Designing a minibinder against a thioesterase superfamily protein

The starting design is an 84-residue minibinder that lays one of its strands along a strand of the target, a thioesterase superfamily protein from Candidatus Jorgensenbacteria. All structures here are modeled, so every effect on binding is a prediction rather than a measurement.

Target sequence: MKVVVDGSDIDEYCHKNYKAYPRLFEPAQDAFMNERGIGFAAIEQLFGLRSPVKLMEVAYHQELREGDEVEITTEVSVGNTSITYYQAATKDGVVAAEMKLVVVLTTSEGPARIPDEIRAKLK

Starting design: GKWSVEVINGYLTLVDKDGNIIPFEPEIKLDKDDEVLLVIIDEFEDIVIVDVKIDGEWRAFIFKVDGNSAILLVSFPFEDFYNQ

The predicted pose of the binder on its target:
Amino acid sequence: MKVVVDGSDIDEYCHKNYKAYPRLFEPAQDAFMNERGIGFAAIEQLFGLRSPVKLMEVAYHQELREGDEVEITTEVSVGNTSITYYQAATKDGVVAAEMKLVVVLTTSEGPARIPDEIRAKLK
Amino acid sequence: GKWSVEVINGYLTLVDKDGNIIPFEPEIKLDKDDEVLLVIIDEFEDIVIVDVKIDGEWRAFIFKVDGNSAILLVSFPFEDFYNQ
């Protein structure tokens, strides 16, 4: 998936804006799940489950600047209660950034086993 | 990548690709109920950012890797937006 880097969230306080670049990967996460009918809204509406982020790990190997065009690749694995995204942003044939995002499916009582319907759609 | 952030014996630890330990200064101890929520590794600027939940409070730590250690530049609390 091609995405253009949006620098509108960059501010003078680097530490306050360090979360803006992980949003680069969100359209590809949404597309991956929506294409399979299991976007976050569908998961909540059909199964009564919430999808909080448990862990986000991002590595930047080179600078990404506003207006850069990157190719986002997305792979997903499924655990017992978690869905893990493995993503890379490639600029000009070089991996510029990598992301691991762990999402846990939950009810009000804590982590919940991923329904077989969701698991089947993730392979 | 150059580095990974790991929790070893309850301590937040930076490990290089060869398995060598690069200590965070100061050390950050995590109990069993504490959580690592976010790790950002900027290999261009040699910056490592870790968001944690410690004693029920969310806190960010920003380190600069300088030779054999990762030195704290700044730390600050923040509001819970991971579990909204």

Binder residues Leu37, Val39, Ile41 and Glu43 form backbone hydrogen bonds with target Met56, Val58 and Tyr60. Beside this pairing, binder Leu38, Ile40, Ile49 and Asp51 gather around Tyr18 on a target helix. Each candidate mutates the baseline, meaning the best binder so far.

Ile49 rests against target Tyr18. What does Ile49→Leu do? Predicted binding is about the same, and the baseline stands. Leucine also reaches target His15, and binder Asp42 and Ile47 meet target Tyr18, but these added contacts bring no clear gain.

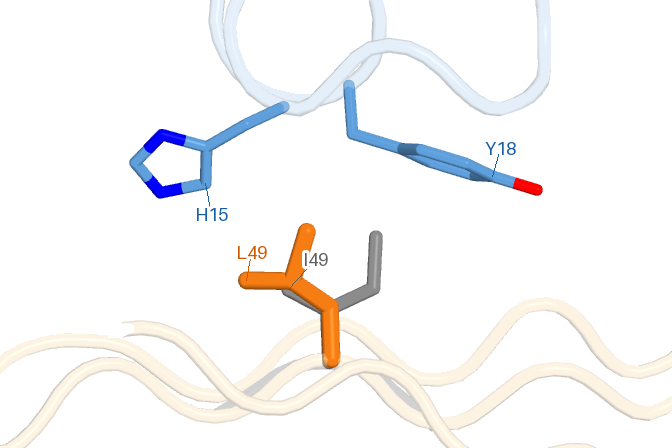
Ile49→Leu, with the old side chain gray, the new one orange, and target His15 and Tyr18 blue. Dashes in these pictures mark polar contacts in a single prediction; only those that persist from model to model count as bonds in the text.

Val39 lies against target Glu57, while Val74 has no steady contact. How do Val39→Lys and Val74→Arg fare? This candidate is predicted to bind better and becomes the baseline. Lys39 keeps the backbone bonds and adds a salt bridge to target Glu57. Arg74 makes no steady contact, so the charge pair is the likelier cause, though it is not isolated.

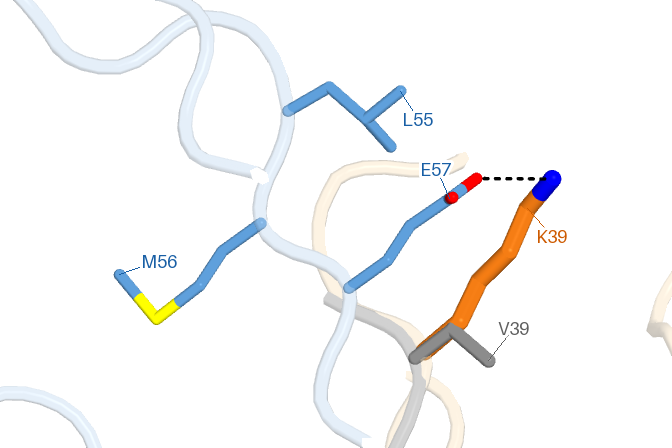
Val39→Lys beside target Leu55, Met56 and Glu57.

Ile47 has no lasting contact, and Ile62 grazes target His15. What follows from Ile47→Tyr with Ile62→Leu? The pair is computed to be unfavorable and is dropped. Neither new residue holds a target contact, so the interface offers little explanation.

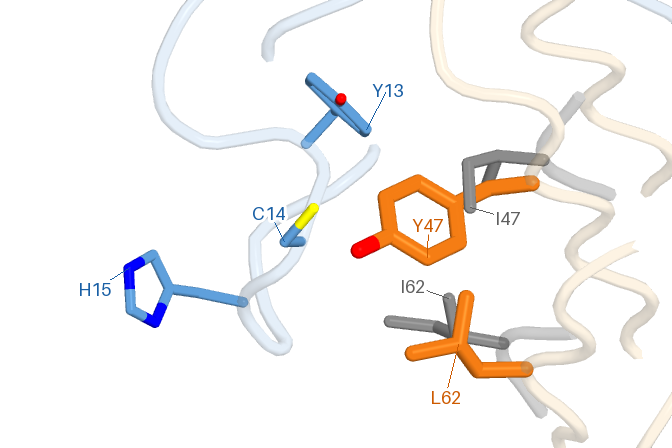
Ile47→Tyr and Ile62→Leu near target Tyr13, Cys14 and His15.

Leu37 and Ile41 pair with the target strand, and Asn83 brushes target Arg50 and Pro52. What about Leu37→Phe, Ile41→Glu and Asn83→Gln? The candidate is predicted to bind far worse. It cannot be placed reliably on the target, and no single mutation can be blamed.

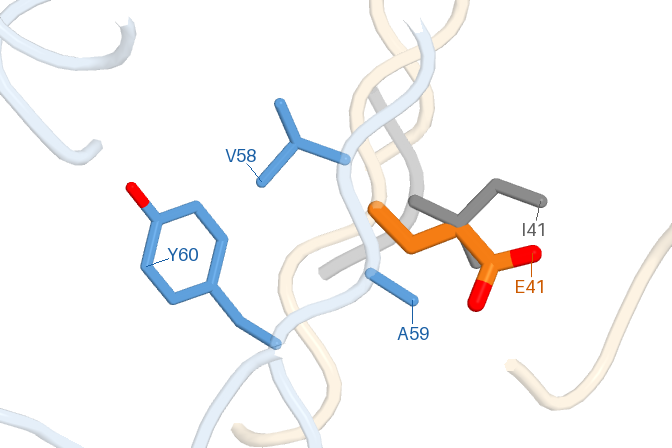
Ile41→Glu laid onto the baseline pose, with target Val58, Ala59 and Tyr60.

Leu38 touches target Tyr18 and Met56, and Lys39 forms the salt bridge. How do Leu38→Gln and Lys39→Tyr compare? They are computed to be unfavorable. Gln38 loses target Tyr18, while Tyr39 trades the salt bridge with target Glu57 for a hydrogen bond. Either loss could matter.

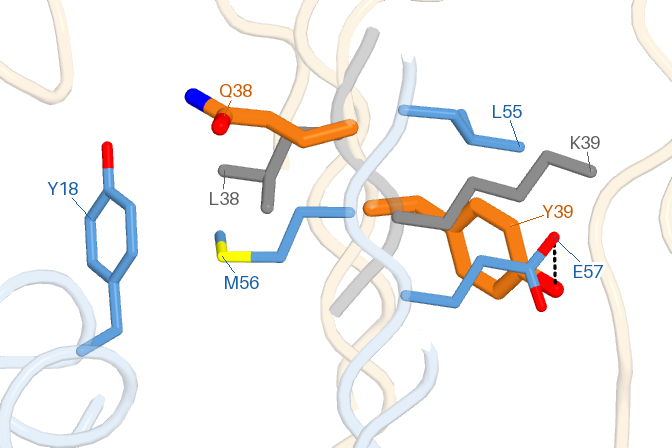
Leu38→Gln and Lys39→Tyr with target Tyr18, Met56 and Glu57.

Leu37 bonds through its backbone to target Met56. What happens with Leu37→Pro? Predicted binding is far worse, and no dependable pose emerges. Proline lacks an amide hydrogen and restricts the backbone, which probably disrupts the strand pairing.

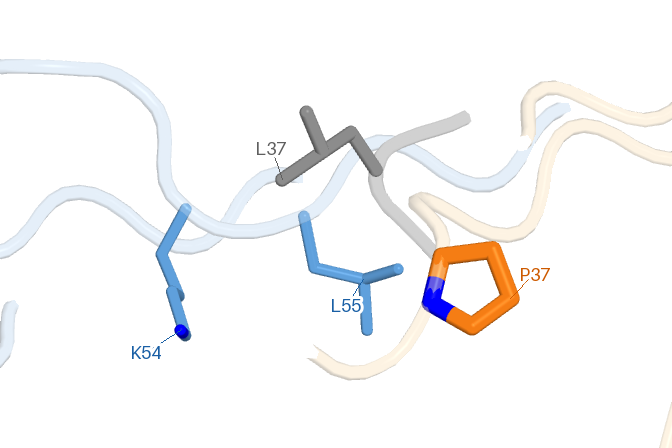
Leu37→Pro laid onto the baseline pose, with target Lys54 and Leu55.

In the baseline, Ile40 sits among target Tyr21, Val58 and Tyr60. What is the effect of Ile40→Trp? It is computed to be strongly unfavorable, leaving the binder's placement uncertain. The large indole ring probably does not fit this space.

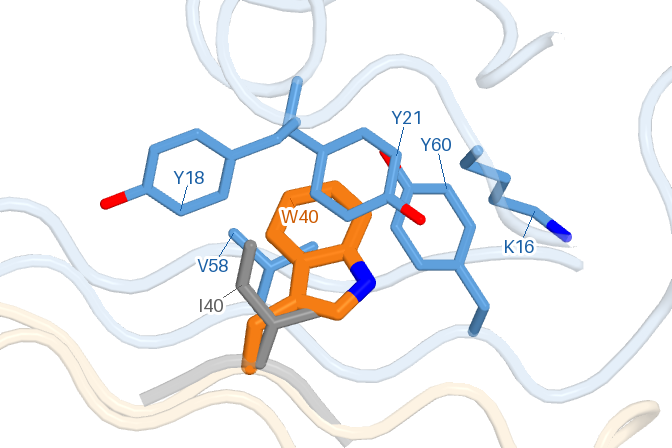
Ile40→Trp laid onto the baseline pose, with target Tyr18, Tyr21, Val58 and Tyr60.

Ile41 pairs with target Val58 and Tyr60, Glu45 has no steady partner, and Ala60 skims target Tyr18. What do Ile41→Arg, Glu45→Lys and Ala60→Met do together? The candidate is predicted to bind far worse. With no trustworthy pose, the effects of added positive charge and added bulk cannot be separated.

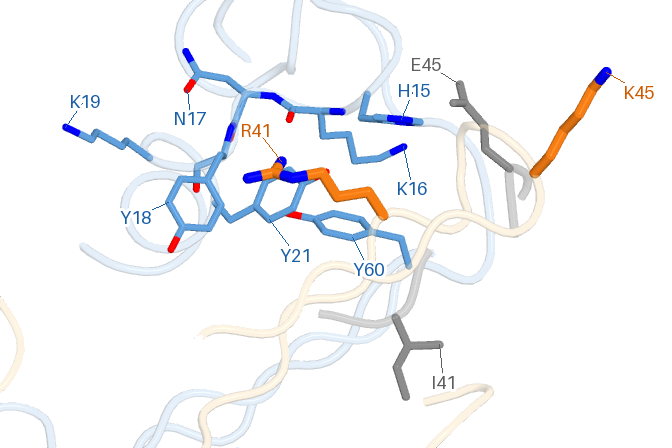
Ile41→Arg and Glu45→Lys laid onto the baseline pose, with target residues including Tyr18, Tyr21 and Tyr60.

Asn83 lightly touches target Arg50 and Pro52. Where does Asn83→Met lead? Computed binding is essentially unchanged, so asparagine stays. Methionine only grazes target Pro52, and a new hydrogen bond from binder Asp42 to target Tyr21 brings no evident benefit.

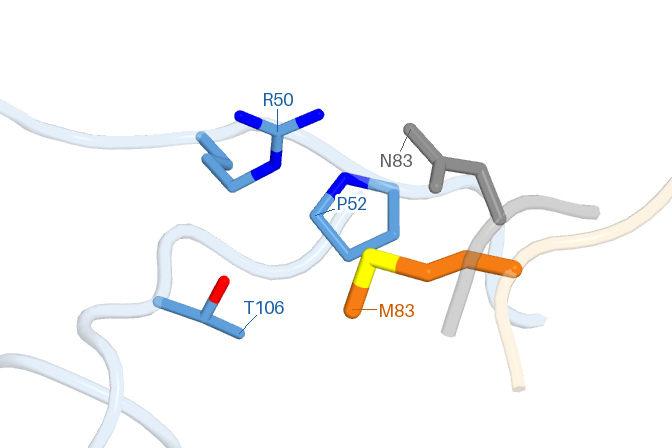
Asn83→Met near target Arg50, Pro52 and Thr106.

Ile41 makes backbone bonds to target Val58 and Tyr60. What does Ile41→Lys do alone? It is computed to be highly unfavorable, with no reliable pose. Every candidate with a charge here has now fared badly, whatever its sign. The site probably suits a branched, nonpolar strand former, although only lysine is tested by itself.

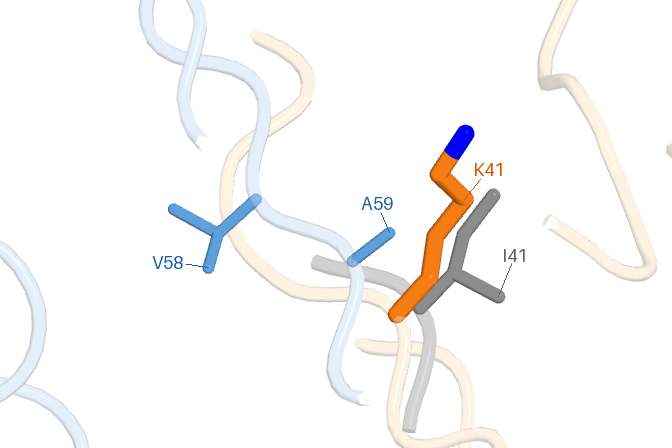
Ile41→Lys laid onto the baseline pose, with target Val58 and Ala59.

Leu38 leans on target Tyr18 and Met56. How does Leu38→Ala fare? The candidate is predicted to bind far worse and finds no convincing position. A methyl group is probably too small to fill the space between those target residues.

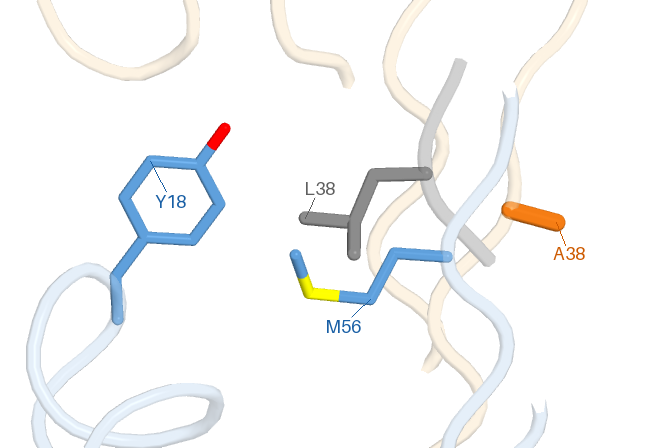
Leu38→Ala laid onto the baseline pose, with target Tyr18 and Met56.

What does Leu38→Phe do at that same contact with target Tyr18 and Met56? Predicted binding is worse. The ring reaches target His15 and Pro22 and keeps Met56 but, like glutamine, loses Tyr18. Leucine's shape seems to matter as well as its nonpolar character.

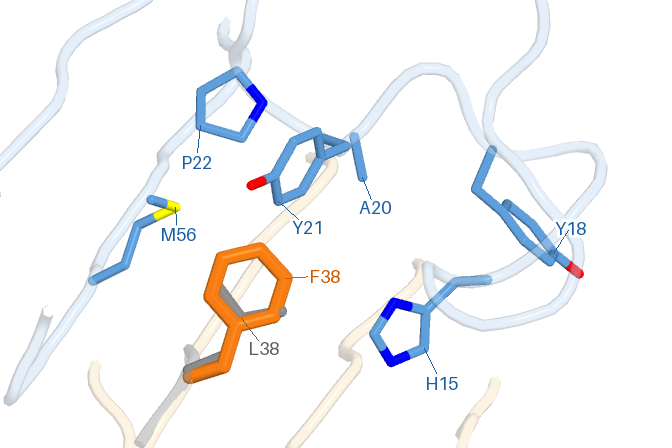
Leu38→Phe with target His15, Tyr18, Pro22 and Met56.

Asp42 rests on target Tyr60. What comes of Asp42→Ser? The mutation is computed to be favorable and joins the baseline. Serine only brushes that tyrosine, while binder Phe44 now settles against it. A smaller, uncharged residue may let the neighboring loop sit better.

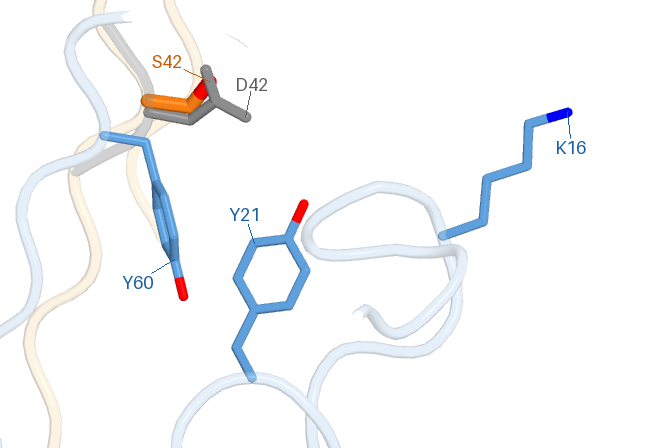
Asp42→Ser near target Lys16, Tyr21 and Tyr60.

Neither Phe61 nor Ile71 has a steady target contact. What do Phe61→Tyr and Ile71→Lys do? Predicted binding stays about level, and neither is kept. The new side chains also remain off the interface, which likely explains the result.

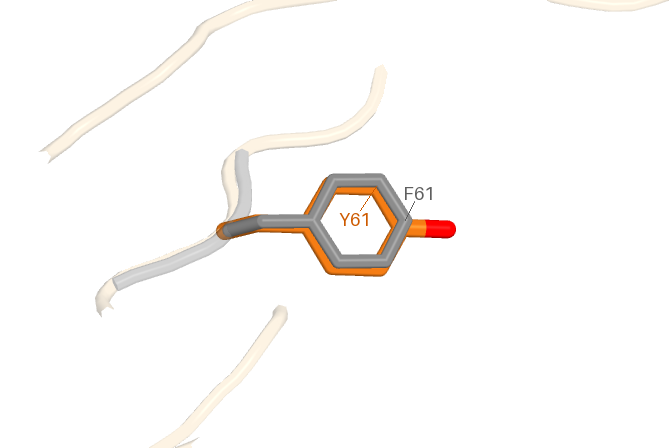
Phe61→Tyr, with no target residue close enough to draw.

Lys39 pairs with target Glu57, Ser42 grazes target Tyr60, and Asp51 hydrogen-bonds to target Tyr18. What follows from Lys39→Val, Ser42→Asp and Asp51→Asn? The candidate is predicted to bind far worse. The salt bridge disappears, binder Phe44 leaves target Tyr60, and Asn51 holds no contact. Undoing two retained mutations plausibly contributes, but each change's share is unknown.

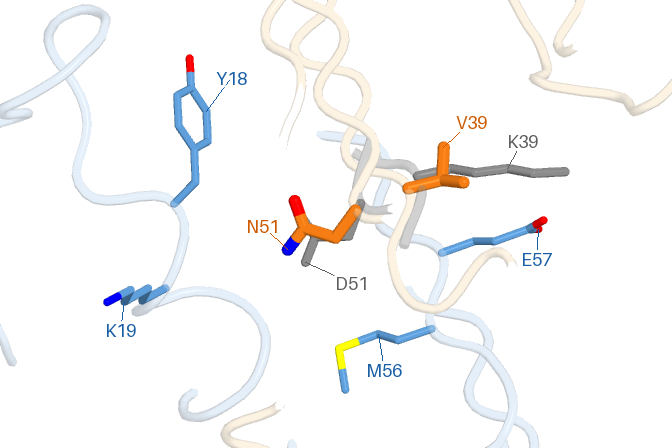
Lys39→Val and Asp51→Asn with target Tyr18, Lys19, Met56 and Glu57.

Lys39 meets target Glu57, Phe44 covers target Tyr60, Gln62 and Glu63, and Phe81 touches target Lys19. How do Lys39→Arg, Phe44→Lys and Phe81→Leu fare? They are computed to be very unfavorable. The binder shifts, Arg39 loses the backbone bonds and salt bridge, and binder Leu38 and Asp51 leave target Tyr18. Leu81 retains its contact, but Lys44 only skims the surface. Keeping a positive charge at binder position 39 is apparently not enough to hold this combination in place.

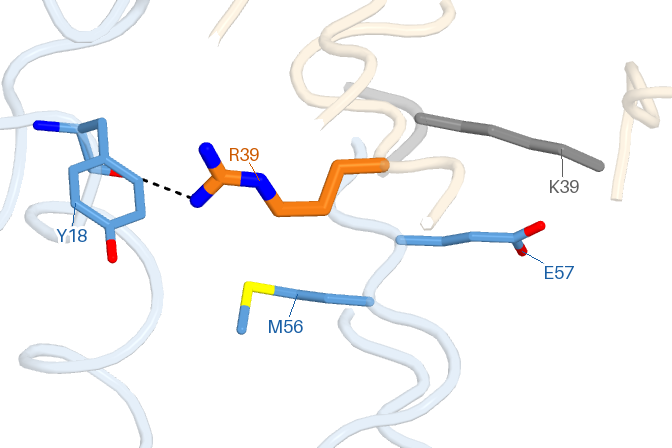
Lys39→Arg with target Tyr18, Met56 and Glu57.

Ala60 now rests on target Tyr18, Ile62 grazes target Tyr13, and Tyr82 brushes target Tyr18, Pro52 and Val53. What about Ala60→Val, Ile62→Met and Tyr82→Leu? This candidate is predicted to bind better, and all three carry forward. Val60 keeps target Tyr18, Met62 reaches target His15, and Leu82 nestles against target Val53 and Met56. Improved nonpolar packing may outweigh the contacts lost between binder Asp51 and target Tyr18 and between binder Ile40 and target Tyr60.

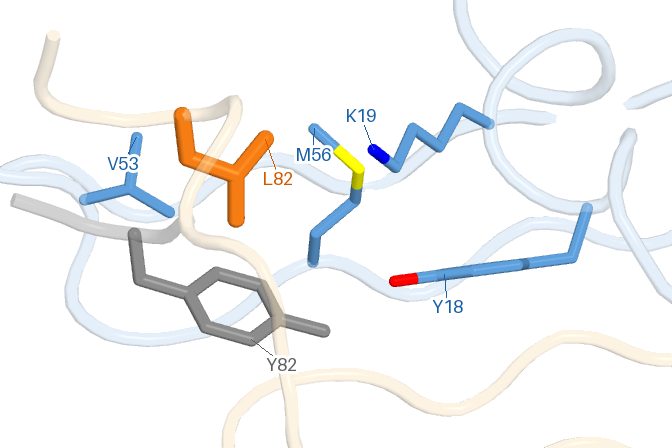
Tyr82→Leu with target Tyr18, Lys19, Val53 and Met56.

Phe44 contacts target Tyr13, Tyr60, Gln62 and Glu63, while Glu79 forms a salt bridge with target Lys19. What is the effect of Phe44→Asp with Glu79→Ser? Predicted binding is far worse, with no credible pose. Putting an acid in place of a ring near target Glu63 could be costly, as could removing the salt bridge.

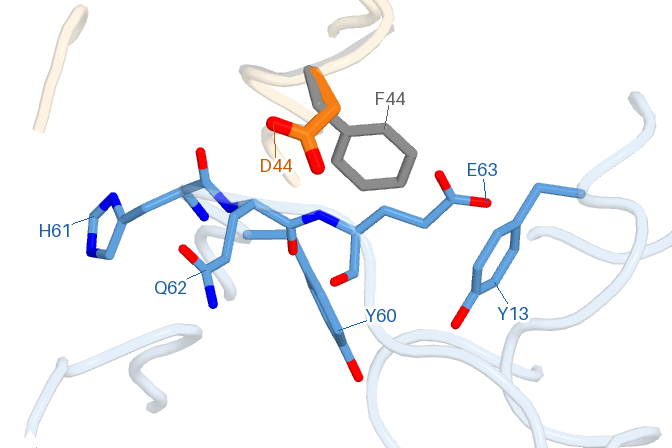
Phe44→Asp laid onto the baseline pose, with target Tyr13, Tyr60, Gln62 and Glu63.

Arg74 now touches target His15, and Leu82 sits on target Val53 and Met56. What happens with Arg74→Val and Leu82→Tyr? The pair is computed to be strongly unfavorable. Val74 loses its contact, and Tyr82 keeps target Val53 but not Met56. Either reversal may be responsible, so Arg74 could matter more than it first appeared to.

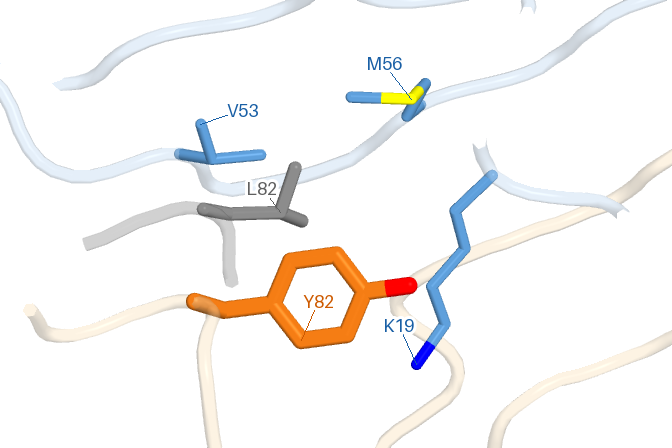
Leu82→Tyr with target Lys19, Val53 and Met56.

The best design overall carries Val39→Lys, Asp42→Ser, Ala60→Val, Ile62→Met, Val74→Arg and Tyr82→Leu. It is predicted to bind far better than the start, and its interface is modeled with confidence.

Final design: GKWSVEVINGYLTLVDKDGNIIPFEPEIKLDKDDEVLLKIISEFEDIVIVDVKIDGEWRVFMFKVDGNSAILLRSFPFEDFLNQ

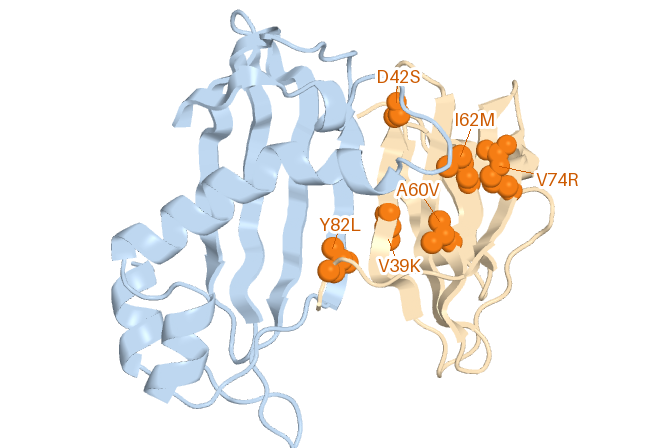
The final complex, with the target pale blue, the binder pale orange, and side chains that differ from the start as orange spheres.

Against this target, the predictions favor a binder whose positions 37, 39, 41 and 43 pair through the backbone with target Met56, Val58 and Tyr60. Along that stretch of the binder they favor leucine at 38, isoleucine at 40 and 41, lysine at 39 facing target Glu57, and a small, neutral serine at 42.

Support for the surrounding positions comes from combined mutations and is less certain. It favors an aromatic binder residue at 44, nonpolar side chains at 60, 62 and 82 against target Tyr18, His15, Val53 and Met56, arginine at 74, and an acid at 79 near target Lys19. In the binder, the predictions argue against proline at 37, a much smaller or larger residue at 38, tryptophan at 40, and charge at 41 or, more tentatively, at 44.